The target is acylphosphatase from Vampirovibrio: MSSKNATDMLVAKRIIVSGKVQGVGFRYGLAEVARGLHIWGWCRNVPDGTVEAFLQGEAGRMAQVLEWIRQGPPGARVQQVRIEDQAVLEPMLEETIQVFEIRR

The starting antibody Fv, with each chain numbered sequentially, is: VH: EVQLQQSGTVLARPGASVKMSCEASGYTFTVSFAHWLKKRPGQGLEWIGTISQNGTFISYNQRFKGKAKLTAVTSTSTAYMELSSLTNEDSAVYYCTRLLFDDDTDAEFVYWGQGTTLTVSS VL: DIQMTQTTSSLSASLGDRVTISCRASQDISDLLTWYQQKPDGTVKLLIYYADTLASGVPSRFSGSGSGTDYSLTISNLEQEDVANYFCQQSKNGPRTFGGGTKLEIK

Structure prediction before any mutation:
Amino acid sequence: MSSKNATDMLVAKRIIVSGKVQGVGFRYGLAEVARGLHIWGWCRNVPDGTVEAFLQGEAGRMAQVLEWIRQGPPGARVQQVRIEDQAVLEPMLEETIQVFEIRR
Amino acid sequence: EVQLQQSGTVLARPGASVKMSCEASGYTFTVSFAHWLKKRPGQGLEWIGTISQNGTFISYNQRFKGKAKLTAVTSTSTAYMELSSLTNEDSAVYYCTRLLFDDDTDAEFVYWGQGTTLTVSS
Amino acid sequence: DIQMTQTTSSLSASLGDRVTISCRASQDISDLLTWYQQKPDGTVKLLIYYADTLASGVPSRFSGSGSGTDYSLTISNLEQEDVANYFCQQSKNGPRTFGGGTKLEIK
């Protein structure tokens, strides 16, 4: 039986979110969404005022996370979302990457 | 300060549907996810699902897909859960909780509603 | 689904005691473990998140520890106000799941 969707199911992205995105609960909202959708990775506040994230997971679920990111939590004002494709990390070799982490 | 007020006790017959509410007030945090939980006597809590305050993100426990439907109304800060095709197994106390986050202090806050008791009897 | 087990359903201790409540996950949850306190009047408070981070306003006599699949909540210098039911919860992925609770009483 052919698994036509198997190879396009796993993607990785690096994300930079600009705007009023710190101090508004963005990292926690992103963590809640990502964990609920089985998206792995991390996010952090960057000193320049942006939120940086690395996301890895199934492409359809990634699209849902990205849609949430474009809106942000109610207090955020997202101006730009830069998305850069990344190499997929092997789950069996990166045990810690199987969790979504808020970096402080 | 922060209050989660859930709708009142429900008595229902098998096969019916019920819609419960959870209204939030008294908070200034910018992120709020409502979580719905089921508690039966002698059993632990079960997570039913999660909805964002504007209803644009919903995640269900697979065991409750088709049983529970979550909605939200942002203007009243109210989350809703509808349970359909009720059976005796649906008799429980249902809790609404809200996760809030203070980005300035990295503090996390979780608030619970008082619970809604549902009794399904033939 | 990740199952959370609290093998002790009730615990009785004296004022001033140090007590430890255990919680085990069916698979690694990478420190995404939360502890809640439910008082006899039904109110629930967050105590610990990320396995060992004390929530705002929680007395320092509460602490969390553990990793992987095994986690603990420790209450030092037990006080009467600590009479409560204590639940663990995982949030690593999939449905959030809870331990069955440990009811703490003062003898």

All structures and binding effects described here are computed predictions, not measurements.

## Candidate 1

VH E108Y replaces a glutamate with no steady target contact, and VL R96Y replaces an arginine salt-bridged to target E32. Predicted affinity rises, and this candidate becomes the incumbent. VL Y96 hydrogen-bonds to the backbone of target G36, while VH Y108 still lacks a steady partner. The two contributions cannot be separated.

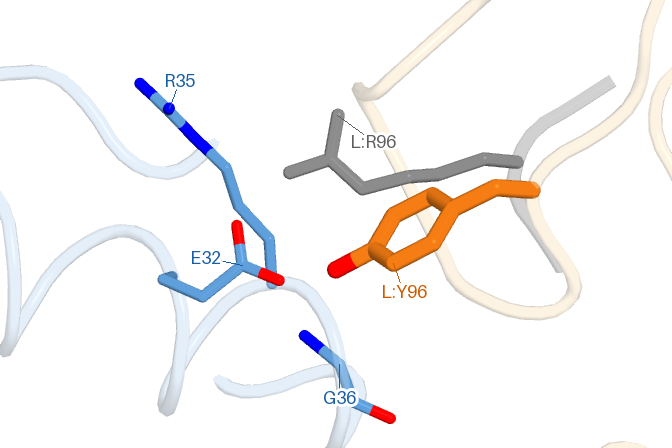
VL R96Y is shown with the old side chain gray, the new one orange, and target E32, R35 and G36 blue. The close-ups each come from a single predicted structure, whose polar contacts are dashed; some don't hold up in repeat predictions, and the text doesn't count them.

## Candidate 2

VL K92D reverses the charge of a CDR-L3 lysine resting against target V99. The predicted loss is large, and the lysine stays. No reliable binding pose emerges, perhaps because short, charged aspartate cannot replace lysine's long hydrocarbon stem beside valine.

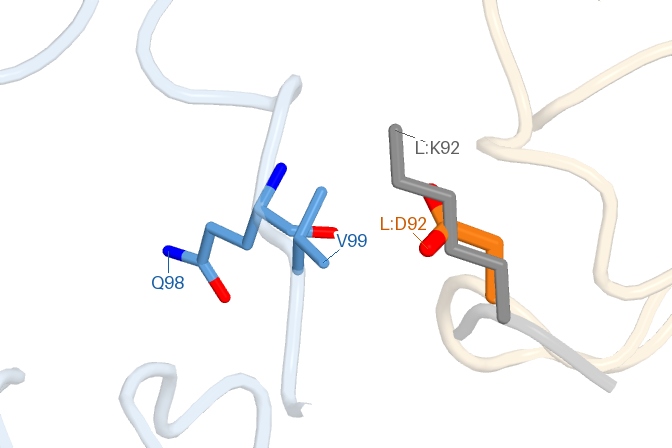
VL K92D appears with target Q98 and V99.

## Candidate 3

VH V31Y enlarges a valine touching target G25 and P73, while VH F57M removes a ring lying against target V33 and L37. This is a far poorer predicted binder, and neither mutation is kept. Its position on the target is uncertain. Flexible methionine may cover the hydrophobic helix face less well, but neither change is tested alone.

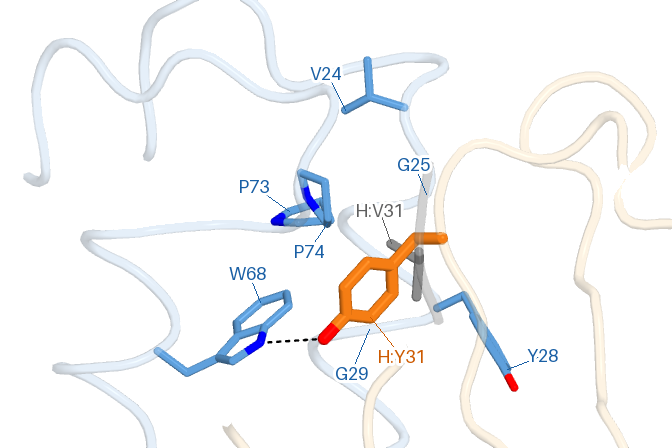
VH V31Y is drawn near target G25, W68, P73 and P74.

## Candidate 4

VH D103T alters a CDR-H3 aspartate that hydrogen-bonds to the backbone of target G23, V24 and G25, touches Y28 and pairs with R27. Predicted affinity falls, so the incumbent stands. Threonine only grazes the G23–G25 loop, probably because it lacks the carboxylate that suits both backbone amides and arginine.

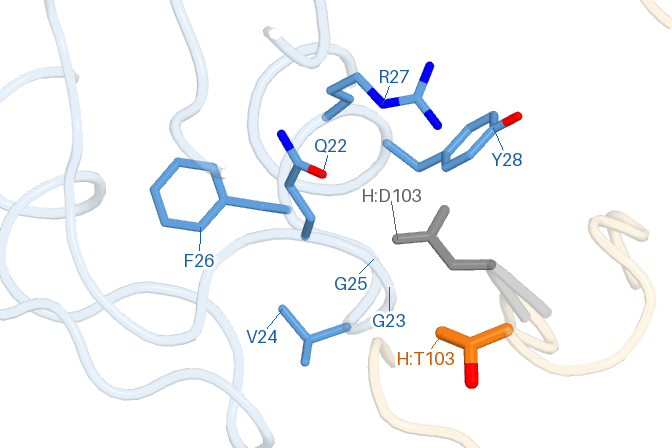
VH D103T appears beside target Q22 through Y28.

## Candidate 5

VH Q53T shortens a CDR-H2 glutamine that just brushes target P74. Predicted binding is essentially unchanged, and glutamine remains. Threonine makes the same marginal contact, suggesting that neither side chain contributes much.

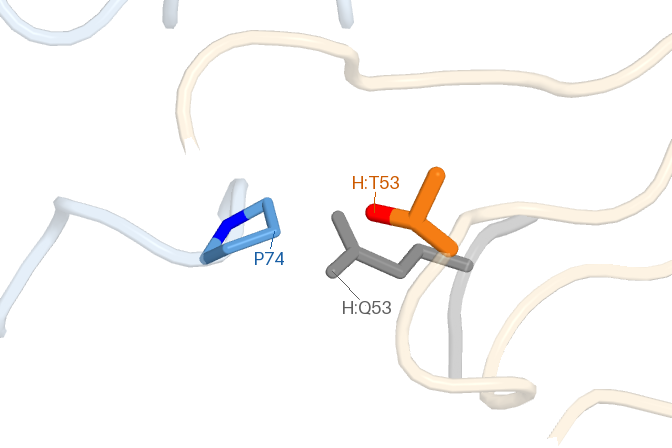
VH Q53T is shown with target P74.

## Candidate 6

VH F33W expands a CDR-H1 ring nestled against target G29, E32, V33 and W68. A large predicted loss follows, and phenylalanine is retained. The complex cannot be modelled with confidence; the larger indole plausibly overfills the space against the helix.

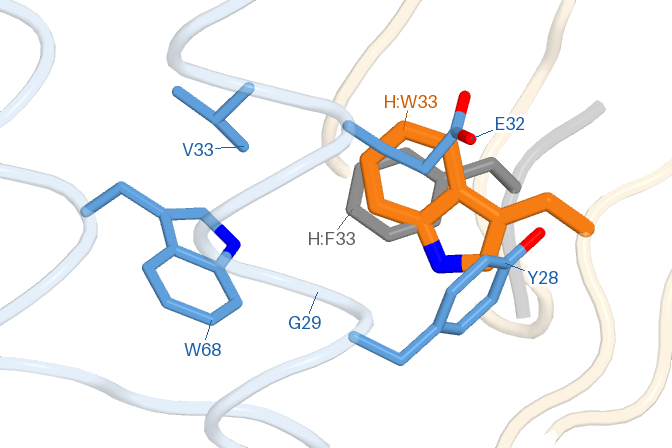
VH F33W appears with target Y28, G29, E32, V33 and W68.

## Candidate 7

VH D103Q neutralizes the aspartate holding target G23–G25 and R27, and VL N93W replaces an asparagine touching target H38. Predicted affinity holds level, so neither is adopted. Glutamine keeps only contact with target G23, whereas tryptophan spreads across target R35, H38, W40, Q98 and V99. New packing may offset the lost polar bonds.

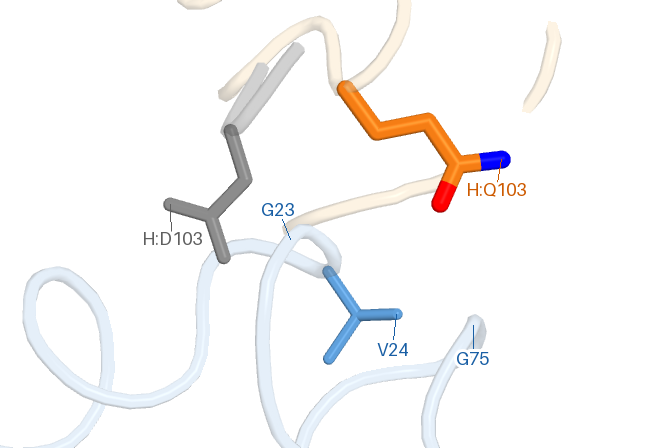
VH D103Q is drawn with target G23, V24 and G75, the old binder overlaid on the new pose.

## Candidate 8

VH F101W enlarges a CDR-H3 ring leaning on target Y28. The result is a comparable predicted binder, leaving the incumbent in place. Tryptophan meets the same tyrosine, and its extra surface apparently finds nothing useful.

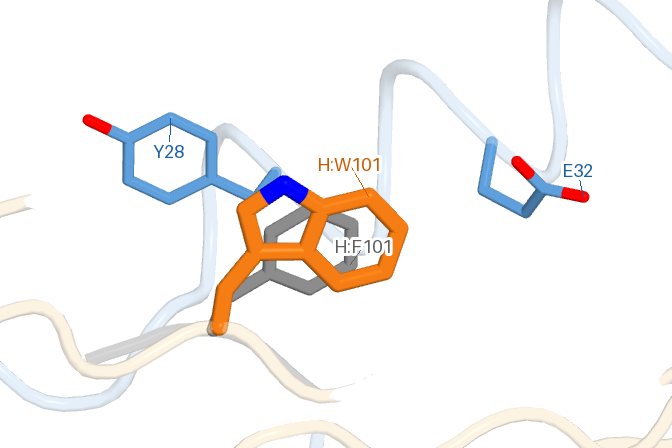
VH F101W appears beside target Y28 and E32.

## Candidate 9

VL G94D adds a side chain to a glycine whose backbone hydrogen-bonds to target H38 and the backbone of R35. Predicted affinity falls sharply, and the mutation is dropped. No dependable pose is available, though repulsion from nearby target E32 is one possible cause.

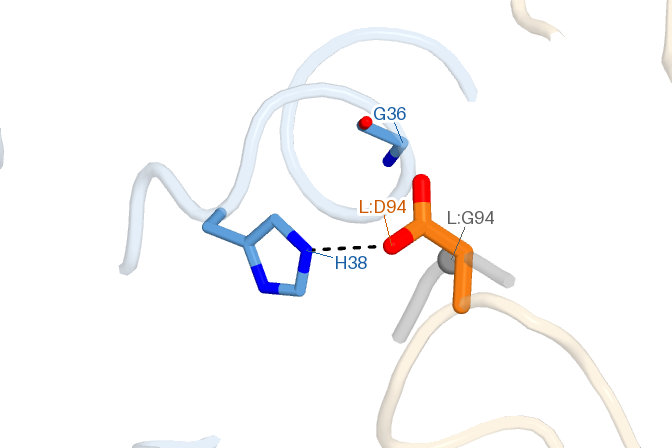
VL G94D is shown with target G36 and H38.

## Candidate 10

VH D106N changes an aspartate hydrogen-bonded to target Y28, and VL D28K changes one with no steady partner. There is no clear predicted gain or loss, and both are set aside. Asparagine preserves the hydrogen bond, while lysine forms a salt bridge with target E95. That bridge may be worth little, or may be offset by the lost VH charge.

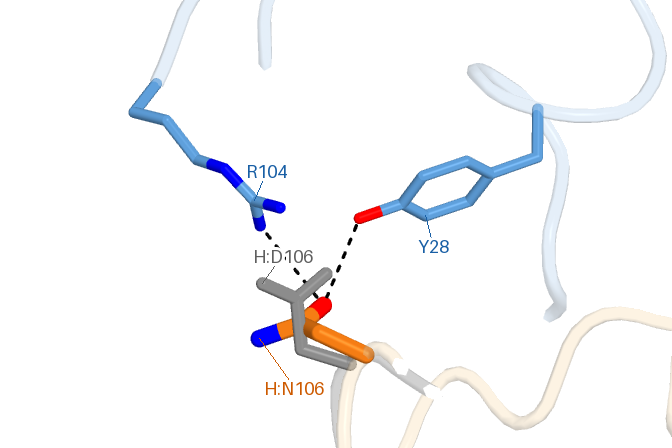
VH D106N appears with target Y28 and R104.

## Candidate 11

VH F29S removes a CDR-H1 ring that has no lasting target contact. Predicted binding stays about the same, as does the incumbent's sequence, which keeps phenylalanine. Serine skims target P74 and G75, probably too lightly to matter.

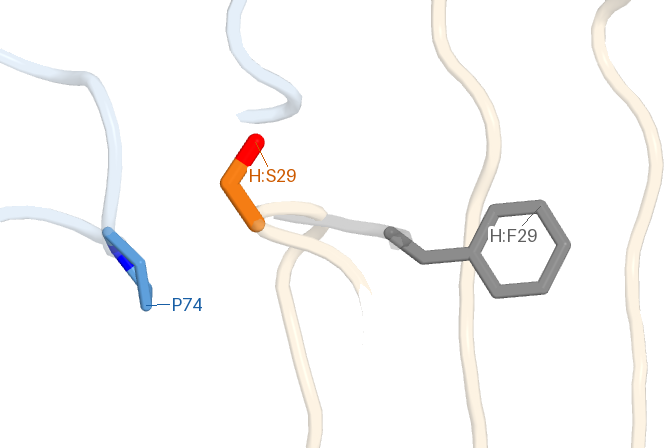
VH F29S is drawn with target P74, the old binder overlaid on the new pose.

## Candidate 12

VL G94H replaces the glycine whose backbone bonds to target R35 and H38. A predicted gain makes this the incumbent. Histidine trades those bonds for a hydrogen bond to target E32 and packing against R35 and G36. Unlike aspartate, it can donate a hydrogen bond to glutamate, which may explain their different outcomes.

The surrounding interface also shifts. VH N54 reaches target P74, VH F101 reaches target I102, and the VH D103 backbone bonds to target R27. Meanwhile, VH F33 loses target V33, and VH H35 and D103 lose their hydrogen bonds to target E32 and G25, respectively.

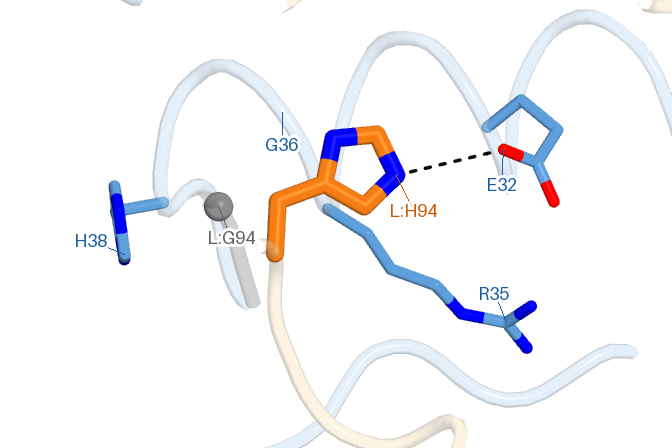
VL G94H appears with target E32, R35, G36 and H38.

## Candidate 13

VH T30S trims a threonine touching target V24, and VL H94G removes the histidine engaging target E32, R35 and G36. The candidate is a poorer predicted binder and is discarded. Serine still touches target V24 and glycine recovers its backbone bonds, but the contacts of VH N54 with target P74 and VH F101 with target I102 disappear, as does a salt bridge from VH D106 to target R27. Since candidate 12 isolates the histidine's benefit, its removal is the likelier cause.

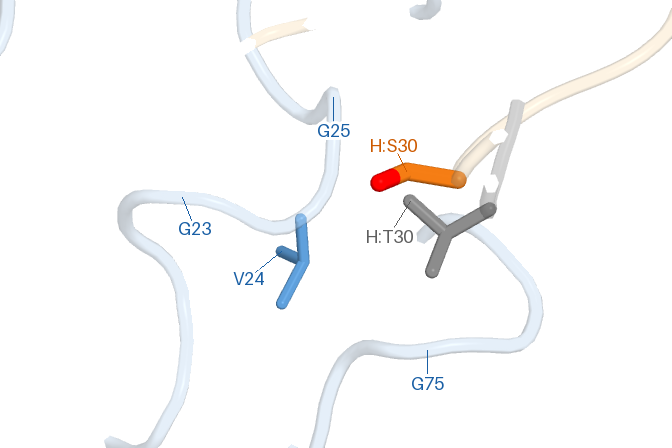
VH T30S is shown with target G23, V24, G25 and G75.

## Candidate 14

VH H35L replaces a histidine in only faint contact with target Y28 and E32. Predicted affinity falls steeply, so histidine is kept. No convincing pose results, and such light contacts do not explain the loss. Histidine may instead support the neighboring antibody loops.

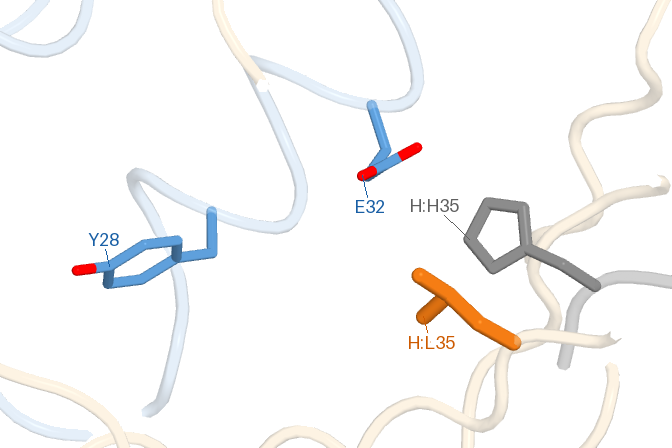
VH H35L appears beside target Y28 and E32.

## Candidate 15

VL D28I puts a hydrophobic side chain in place of the unpartnered CDR-L1 aspartate. This better predicted binder becomes the incumbent. Isoleucine settles against target T96, and that packing may account for the gain. Removing negative charge near target E95 could also help, although lysine brought no net benefit when paired with VH D106N.

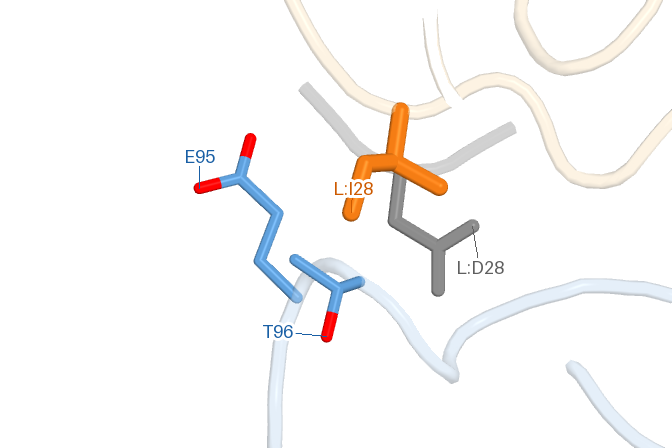
VL D28I is drawn with target E95 and T96.

## Candidate 16

VH V31Y enlarges the valine now touching target G25 and Y28, and VL L32Y replaces a leucine against target V99. Predicted affinity rises, and both are adopted. VH Y31 lies against target G29, W68, P73 and P74, while VL Y32 retains V99 and hydrogen-bonds to the target F100 backbone. Elsewhere, VH D103 regains its bond to target G25, VL I28 shifts from target T96 to E95, and VL K92 exchanges a bond to the target E95 backbone for packing against V99.

Either tyrosine could supply the gain. The tolerance of VH Y31 here casts suspicion on VH F57M in candidate 3, though the backgrounds differ.

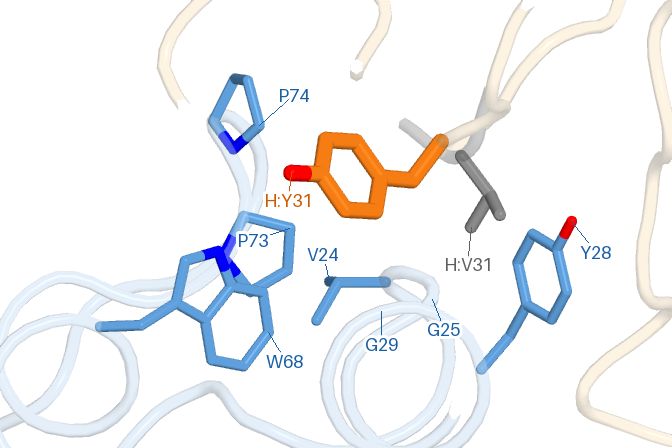
VH V31Y appears with target G29, W68, P73 and P74.

## What the predictions favor

Candidate 16 is the best overall and a far better predicted binder than the start. It carries VH V31Y and E108Y with VL D28I, L32Y, G94H and R96Y: VH: EVQLQQSGTVLARPGASVKMSCEASGYTFTYSFAHWLKKRPGQGLEWIGTISQNGTFISYNQRFKGKAKLTAVTSTSTAYMELSSLTNEDSAVYYCTRLLFDDDTDAYFVYWGQGTTLTVSS VL: DIQMTQTTSSLSASLGDRVTISCRASQIISDYLTWYQQKPDGTVKLLIYYADTLASGVPSRFSGSGSGTDYSLTISNLEQEDVANYFCQQSKNHPYTFGGGTKLEIK

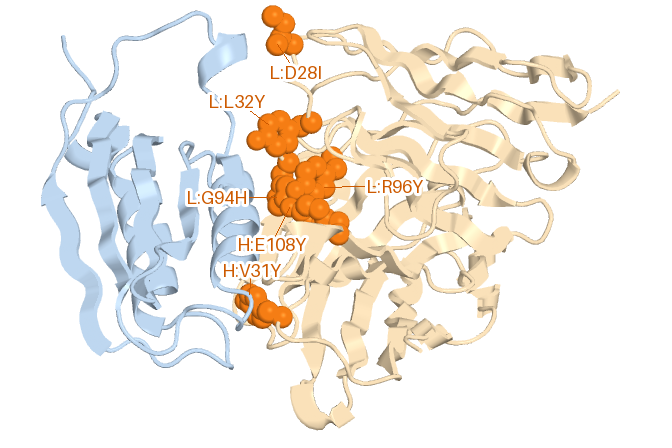
The final complex shows the target in pale blue, the binder in pale orange and the mutated side chains as orange spheres.

The predictions favor aspartate at VH 103 for target G23–G25 and R27, and aromatic rings along the adjoining helix. These are phenylalanine at VH 33 and probably VH 57, phenylalanine or tryptophan at VH 101, and, on paired evidence only, tyrosine at VH 31 and 108. Target E32 suits hydrogen-bond donors, clearly VL H94 and possibly VL Y96. Along target E95–F100, the favored partners are hydrophobic isoleucine at VL 28, long-chained lysine at VL 92 and perhaps tyrosine at VL 32.

The predictions disfavor aspartate at VL 92 or 94, tryptophan at VH 33, leucine at VH 35 and threonine at VH 103.